Q: The site on this target, a TonB C-terminal domain-containing protein from Methylobacteriaceae, features a phenylalanine on a strand beside a helix. How does the nanobody meet it?

Target: MFLTPAGASAQTRVTPEVREWLSALVAKVATAVKVTRPTPGKRRPVVVEVRVVVAADGTLRDVSVERGSGSRRTDESALAAVMAAAPFGPPPKELLARDGTADLSFPMELAHRR

Starting binder, numbered sequentially along the chain: EVQLVESGGGLVQPGGSLRLSCAASGFTVSRNDVGWFRQAPGQEREFVALIYSVRGLTDYSDSAKGRFTISRDNAKNTVYLQMNSLKPEDTGVYFCAARATLTMDPGDSAFDYWGQGTQVTVSS

Structure prediction before any mutation:
């Protein structure tokens, strides 16, 4: 299949299956973030952009920082939260690449400690 | 001090096209969910389209699928709604909305920031 004429390349439309799976992933990651810093306080939030690779069987194959927050400690906390949230369950077919993995990039918001 | 400013609305004949713009300040469109809602007189505000902070994900209402395309220009910090094959039932005020919370909920109560709206009228 080739690219669409409207320049919508690399876009995935949300289906009920995608919504359900991603909602579960987002909830697991959010829970893991709360466990690692249970009292967020009135702190300035920081963003870590992560890349998460999930195998067809739902296991976490890789997690890495795509764009860091400027703090190694905060970036490591984001990675630890994703690892603690795994496994994520089998991704729906719509998210799987040819190699059978779901490759996701998204921002994580963390509170800046200090 | 988040601001969303819509533009590009207007009067168009059935079958016509419009491109709406949502210029953002006070946050970054590539790191947040940004979407479009519309409201016709006497009706509830309804979801039209959403571009997620999860890269590559978009969502559309049934009425928008195949006719509307949401996109963003990160350099201009702007989200667009290309509306083709417009019909009289697309008439209404179109609002840009945004949120920082990572969620898959497309409901309007899940959005924290709203623009003032831009009028779209599809009429002969």
């Amino acid at each position: 299949m080739f690219l669409t004429p409207a320049g919508a390349s690399a876009q995935t439309r949300v289906t009920p299956e995608v919504r359900e799976w991603l909602s579960a992933l987002v909830a697991k990651v959010a829970t893991a973030v709360k466990v690692t810093r249970p009292t967020p306080g009135k702190r300035r939030p920081v963003v870590v952009e992560v890349r998460v690779v999930v195998a067809a069987d739902g296991t976490l194959r890789d997690v890495s920082v795509e764009r860091g927050s400027g703090s190694r400690r905060t970036d490591e906390s984001a990675l630890a939260a994703v690892m603690a949230a795994a496994p994520f369950g089998p991704p729906p077919k719509e998210l799987l690449a040819r190699d059978g993995t779901a490759d996701l990039s998204f921002p994580m918001e963390l509170a800046h400690r200090r | 001090e988040v601001q969303l400013v819509e533009s590009g609305g207007g009067l168009v004949q059935p079958g016509g096209s419009l491109r709406l713009s949502c210029a953002a300040s006070g946050f970054t469109v590539s790191r947040n969910d940004v979407g479009w809602f519309r409201q016709a007189p006497g009706q509830e505000r309804e979801f039209v389209a959403l571009i997620y902070s999860v890269r590559g994900l978009t969502d559309y209402s049934d009425s928008a699928k195949g006719r509307f395309t949401i996109s963003r220009d990160n350099a201009k910090n702007t989200v667009y709604l290309q509306m083709n094959s417009l019909k009289p039932e697309d008439t209404g005020v179109y609002f840009c909305a945004a949120r920082a919370t990572l969620t898959m909920d497309p409901g309007d109560s899940a959005f924290d920031y709203w623009g003032q709206g831009t009028q779209v009228t599809v009429s002969s």

A: Every structure and outcome here is a computed expectation, and real binding may differ. That phenylalanine, target Phe106, lies against binder Val54 in CDR2 and Leu102 in CDR3. CDR2 also follows the target loop from Gln11 to Val14, while binder Met104 rests on the helix.

Q: Does the G56R variant bind the target more tightly than the starting sequence?

A: No, predicted binding is weaker. Arginine keeps this CDR2 position's backbone hydrogen bond to target Thr12, but neighbouring binder Arg55 loses its own to target Ser105. The added bulk may disturb the loop.

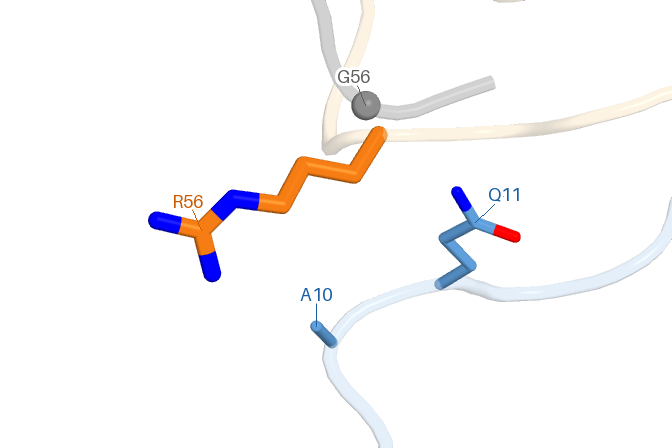
G56R near target Ala10 and Gln11, with the old side chain gray, the new one orange and the target blue. In every panel, a dashed line is a polar contact in that particular model; some don't hold up in repeat predictions, and the text doesn't count them.

Q: Does T58I tend to improve or spoil binding?

A: It is predicted to improve it, and this becomes the parent sequence. Both residues touch target Gln11 and form backbone hydrogen bonds with Thr12 and Val14, so the contacts leave the gain unexplained.

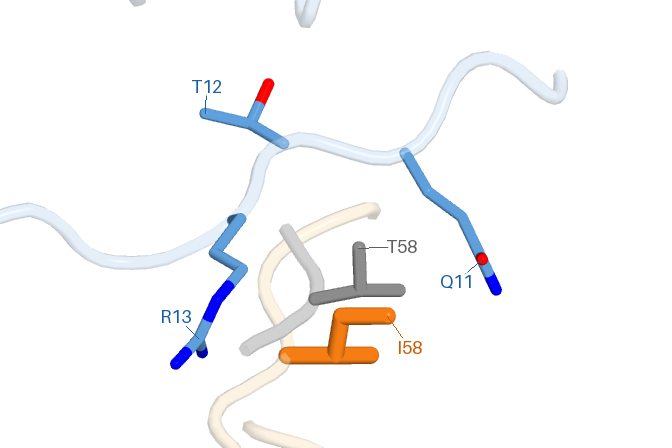
T58I beside target Gln11, Thr12 and Arg13.

Q: Does V54L make the binder less effective?

A: Yes, less effective in the prediction. Leucine keeps target Phe106 and reaches Leu22 and Leu104, but the binder shifts, and its Arg55 loses target Glu66 and Ser105. The larger side chain seems to fit at its neighbour's expense.

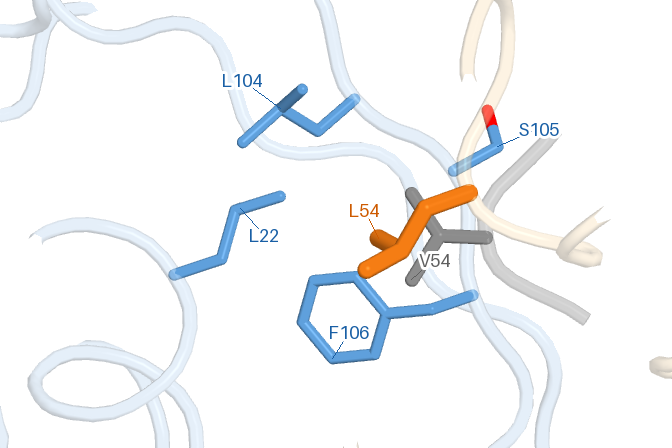
V54L among target Leu22, Leu104, Ser105 and Phe106.

Q: Does L102V bind more tightly than the parent sequence?

A: No, modelled binding is far weaker. Leucine spans target Val26 on the helix and Phe106 on the strand. Valine touches only Val26, apparently too short to cover this hydrophobic patch.

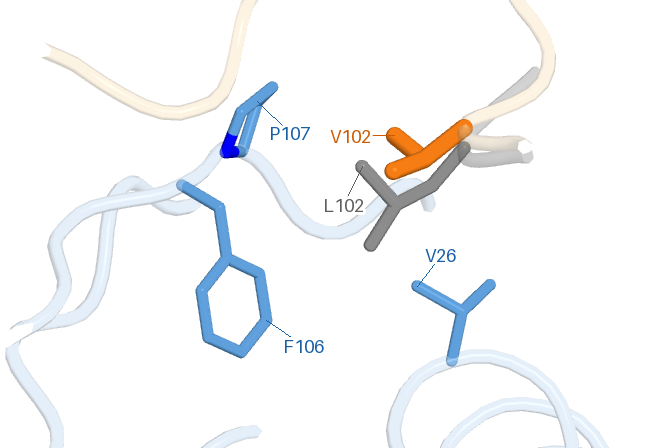
L102V with target Val26, Phe106 and Pro107.

Q: Does T101I, in CDR3, help or hurt?

A: It is expected to hurt badly. Neither residue holds a steady target contact, but binder Arg31 in CDR1 loses its salt bridge to target Glu49, suggesting an indirect effect.

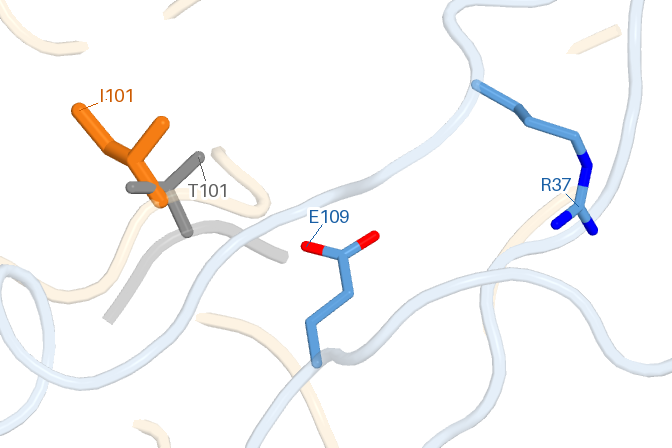
T101I near target Arg37 and Glu109.

Q: Is the binder less effective with D59F?

A: Yes, far less, by prediction. The CDR2 aspartate lies against target Val14 and forms a salt bridge with Arg19. Phenylalanine cannot pair with that charge, which may be why no reliable binding arrangement emerges.

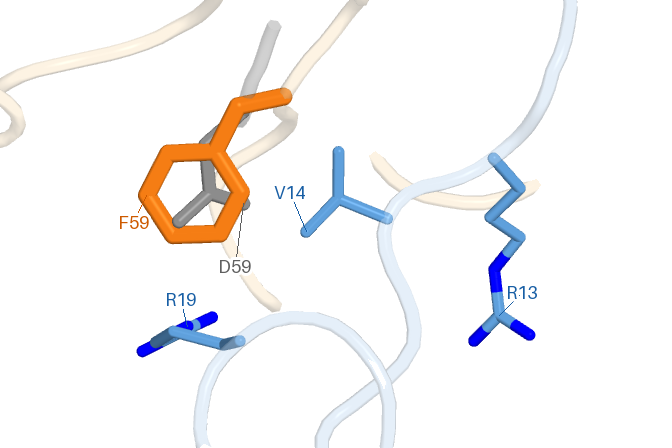
D59F with target Arg13, Val14 and Arg19.

Q: Does T101R give tighter binding than the parent sequence?

A: Yes, predicted binding is tighter, and the mutation is carried forward. Where threonine has no steady partner, arginine forms a salt bridge with target Glu109, a plausible source of the gain. The binder also shifts: its Val54 reaches target Leu104, and its Arg55 trades bonds to target Glu66 and Ser105 for a hydrogen bond to the Leu95 backbone.

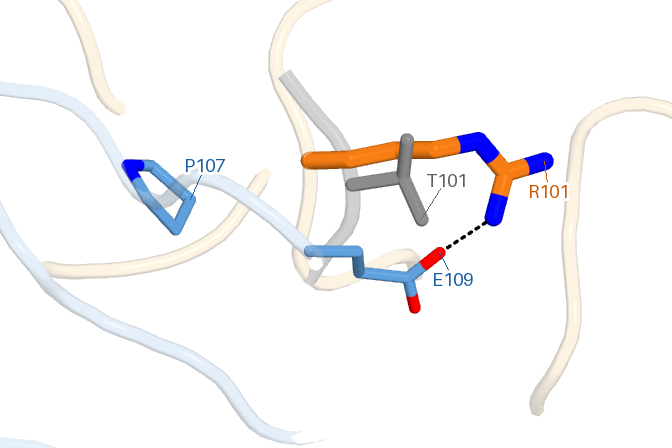
T101R beside target Pro107 and Glu109, with the old binder overlaid on the new pose.

Q: Does R101V improve binding or spoil it?

A: It spoils predicted binding severely. Valine only grazes target Glu109 and has no charge to offer it. Binder Val54 and Arg55 also let go of target Leu104 and Leu95, respectively.

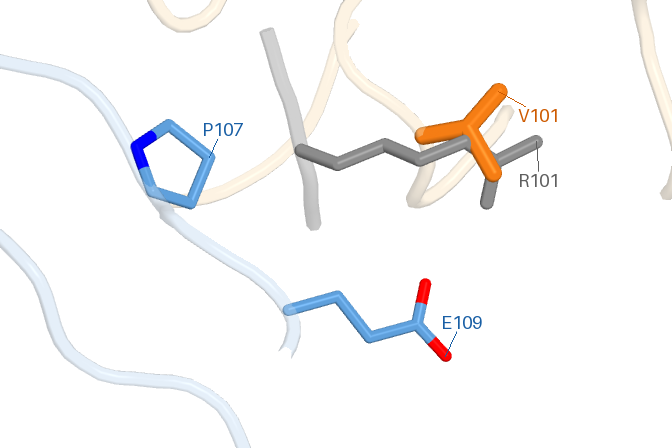
R101V beside target Pro107 and Glu109.

Q: Does the reversal I58T leave the binder less effective?

A: No, it is modelled as about equally effective, and Ile58 stays. Threonine loses contact with target Gln11 but keeps the backbone bonds to Thr12 and Val14. Isoleucine's advantage in the earlier round may depend on the surrounding sequence.

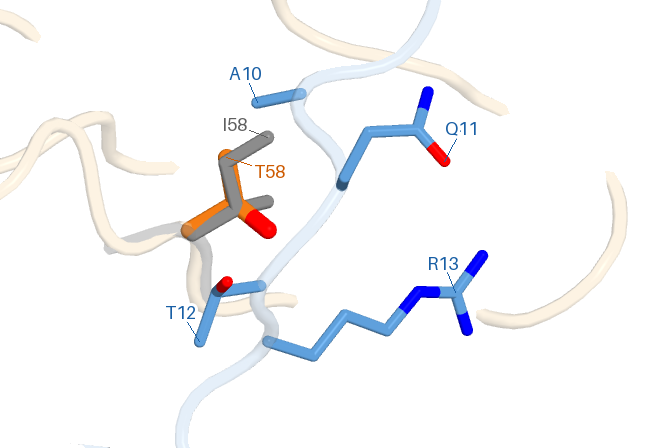
I58T along target Ala10 to Arg13.

Q: Does the D112Y variant hold the target more tightly?

A: No, computed binding is far weaker, with no dependable pose. Binder Asp112 in CDR3 sits near target Glu109, so removing a like charge might look helpful. The contacts do not explain the loss; perhaps aspartate supports the loop's shape.

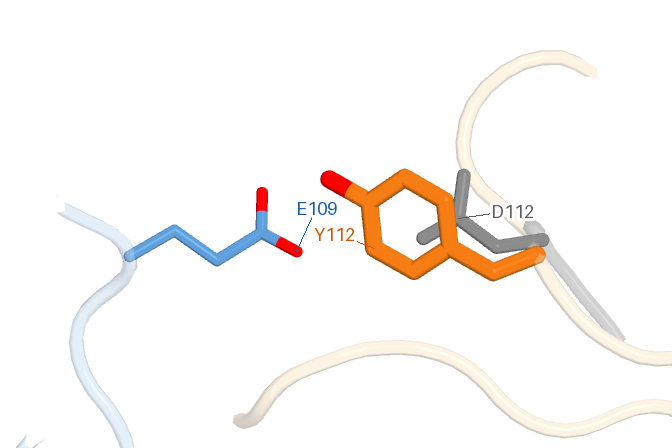
D112Y near target Glu109, with the variant overlaid on the earlier pose.

Q: Is G56Y likely to help or harm binding?

A: The prediction is substantial harm. Glycine only brushes target Thr12 in this parent sequence, and tyrosine gains a backbone hydrogen bond there, but binder Arg55 loses target Leu95 and Leu104. As with arginine, a large residue here seems to displace its neighbour.

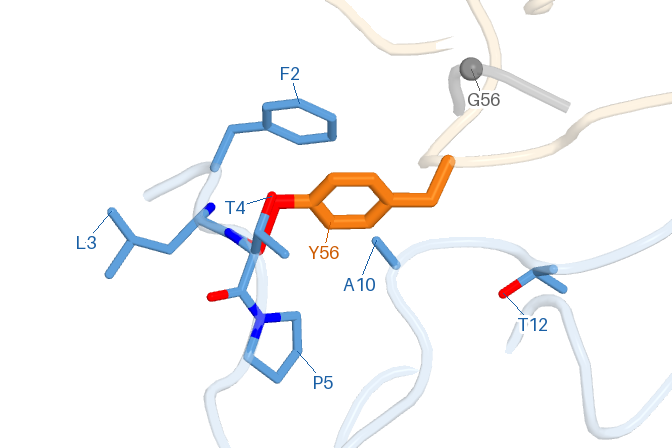
G56Y with target Phe2 to Pro5, Ala10 and Thr12.

Q: Does P106T render the binder less effective?

A: No, it is predicted to be more effective, and the mutation joins the parent sequence. Neither proline nor threonine at this CDR3 position steadily touches the target, so contacts give no explanation. A change in loop flexibility is one possibility.

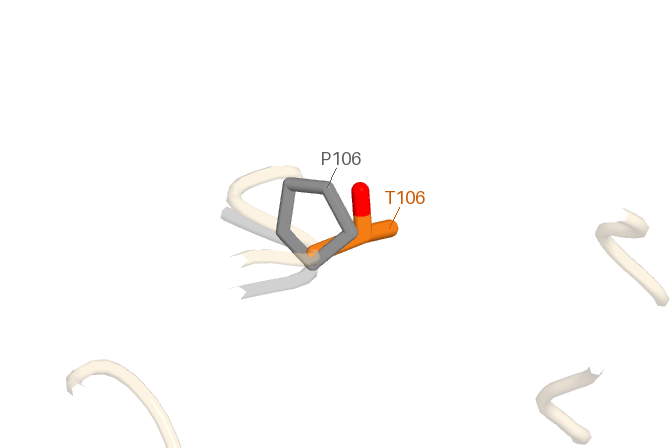
P106T, with no target residue close enough to draw.

Q: Does L57V bind more tightly than the parent sequence?

A: No, expected binding is weaker. The CDR2 leucine nestles against target Thr12, Val14 and Leu95, whereas valine meets Leu22 instead. Binder Arg55 returns to target Glu66 and Ser105, which apparently does not make up for the shorter reach.

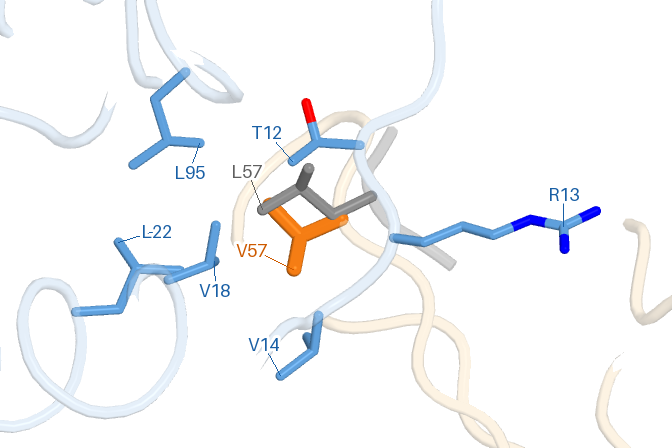
L57V among target Thr12, Val14, Val18, Leu22 and Leu95.

Q: Does S53D tend to improve or spoil binding?

A: It is modelled to spoil it badly. Serine skims the target strand from Ser105 to Pro107, while aspartate brings a negative charge near target Glu49. Repulsion may explain why binder Arg31 and Arg101 lose their salt bridges to target Glu49 and Glu109.

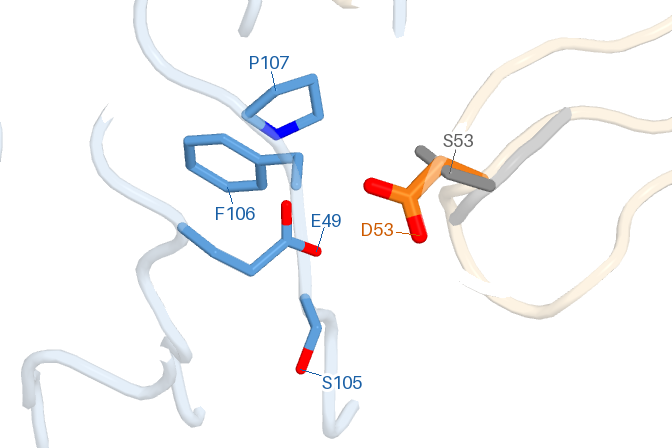
S53D with target Glu49, Ser105, Phe106 and Pro107.

Q: Does R101S make the binder less effective?

A: Yes, predicted binding falls. Serine hardly reaches target Glu109, so the salt bridge goes, and binder Leu102 loses its backbone hydrogen bond to target Pro107. Across the rounds, this position seems to favor a long, positive side chain and to tolerate small polar ones better than hydrophobic ones.

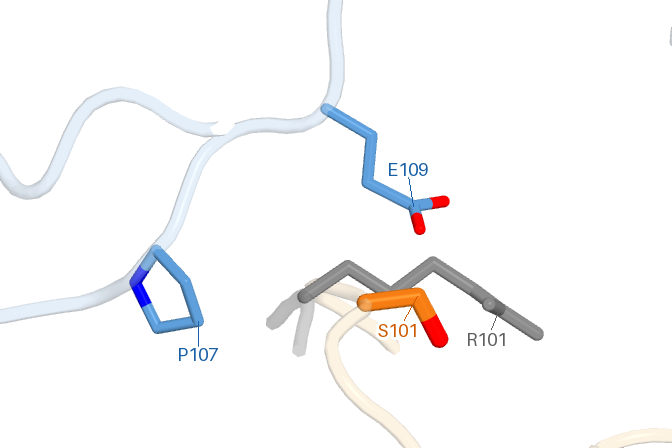
R101S beside target Pro107 and Glu109.

Q: Is binding tighter with I58R?

A: No, computed binding is essentially unchanged, so Ile58 remains. Arginine keeps the contact with target Gln11 and the backbone bonds to Thr12 and Val14. This position probably works mainly through its backbone.

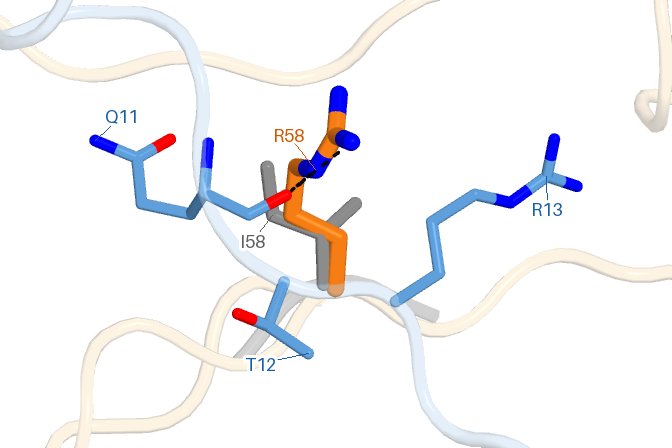
I58R beside target Gln11, Thr12 and Arg13.

Q: Does G56A help or hurt?

A: It seems to do neither in the prediction, and glycine stays. Alanine brushes target Thr12 much as glycine does, and lightly touches Gln11. A methyl group apparently fits where arginine and tyrosine are disruptive.

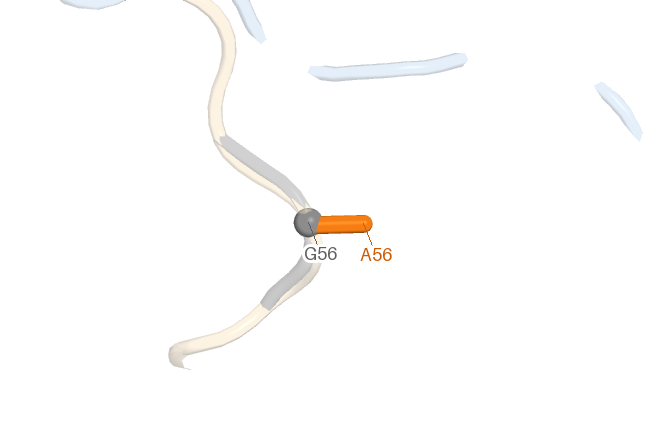
G56A, with no target residue close enough to draw.

Q: Does M104Y leave the binder less effective?

A: Yes, it is predicted to be far less effective. Methionine settles against target Val14, Arg19, Leu22 and Ser23, whereas the tyrosine variant cannot be placed with confidence. A flexible chain probably suits this space between loop and helix better than a rigid ring.

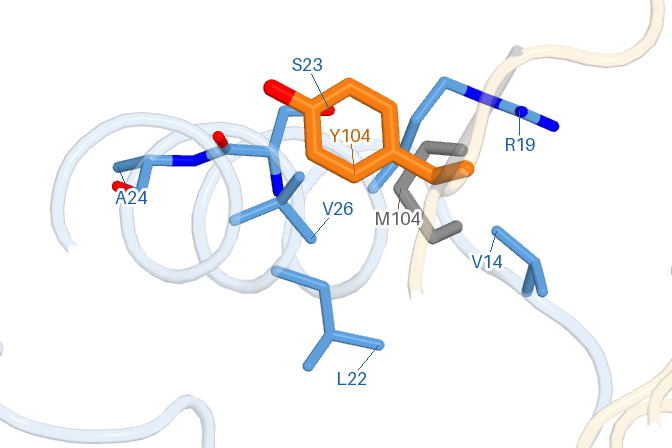
M104Y overlaid on the earlier pose, near target Val14, Arg19, Leu22 and Ser23.

Q: Which design ranks highest overall?

A: T58I+T101R+P106T, which is predicted to bind far better than the start and has a confidently modelled interface.

Its sequence: EVQLVESGGGLVQPGGSLRLSCAASGFTVSRNDVGWFRQAPGQEREFVALIYSVRGLIDYSDSAKGRFTISRDNAKNTVYLQMNSLKPEDTGVYFCAARARLTMDTGDSAFDYWGQGTQVTVSS

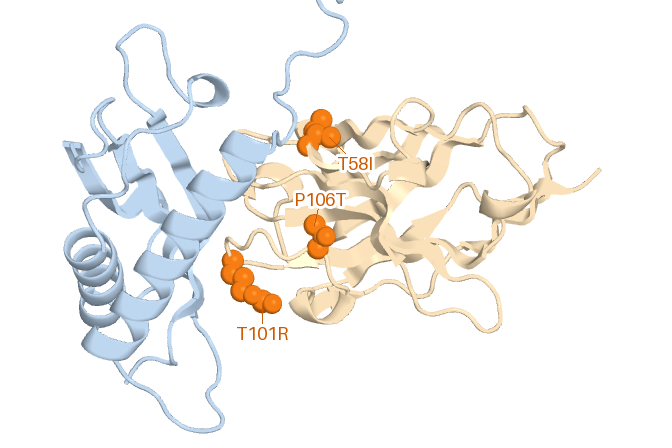
The final complex, with the target pale blue, the binder pale orange and side chains that differ from the start as orange spheres.

Q: What does this target want from a binder?

A: The predictions favor hydrophobic side chains of closely matched size: binder Val54 and Leu102 on target Phe106, binder Leu57 between target Val14 and Leu95, and the binder's flexible Met104 against the helix. Around them, they favor salt bridges from binder Arg31, Asp59 and Arg101 to target Glu49, Arg19 and Glu109, respectively. Binder position 58 pairs its backbone with the target loop and accepts varied side chains.

Elsewhere in the binder, they favor a small residue at 56, threonine over proline at 106, and keeping Asp112. They disfavor a negative charge at 53, enlarging Val54, shortening Leu57 or Leu102, hydrophobic residues at 101, and aromatic replacements at 56, 59, 104 or 112.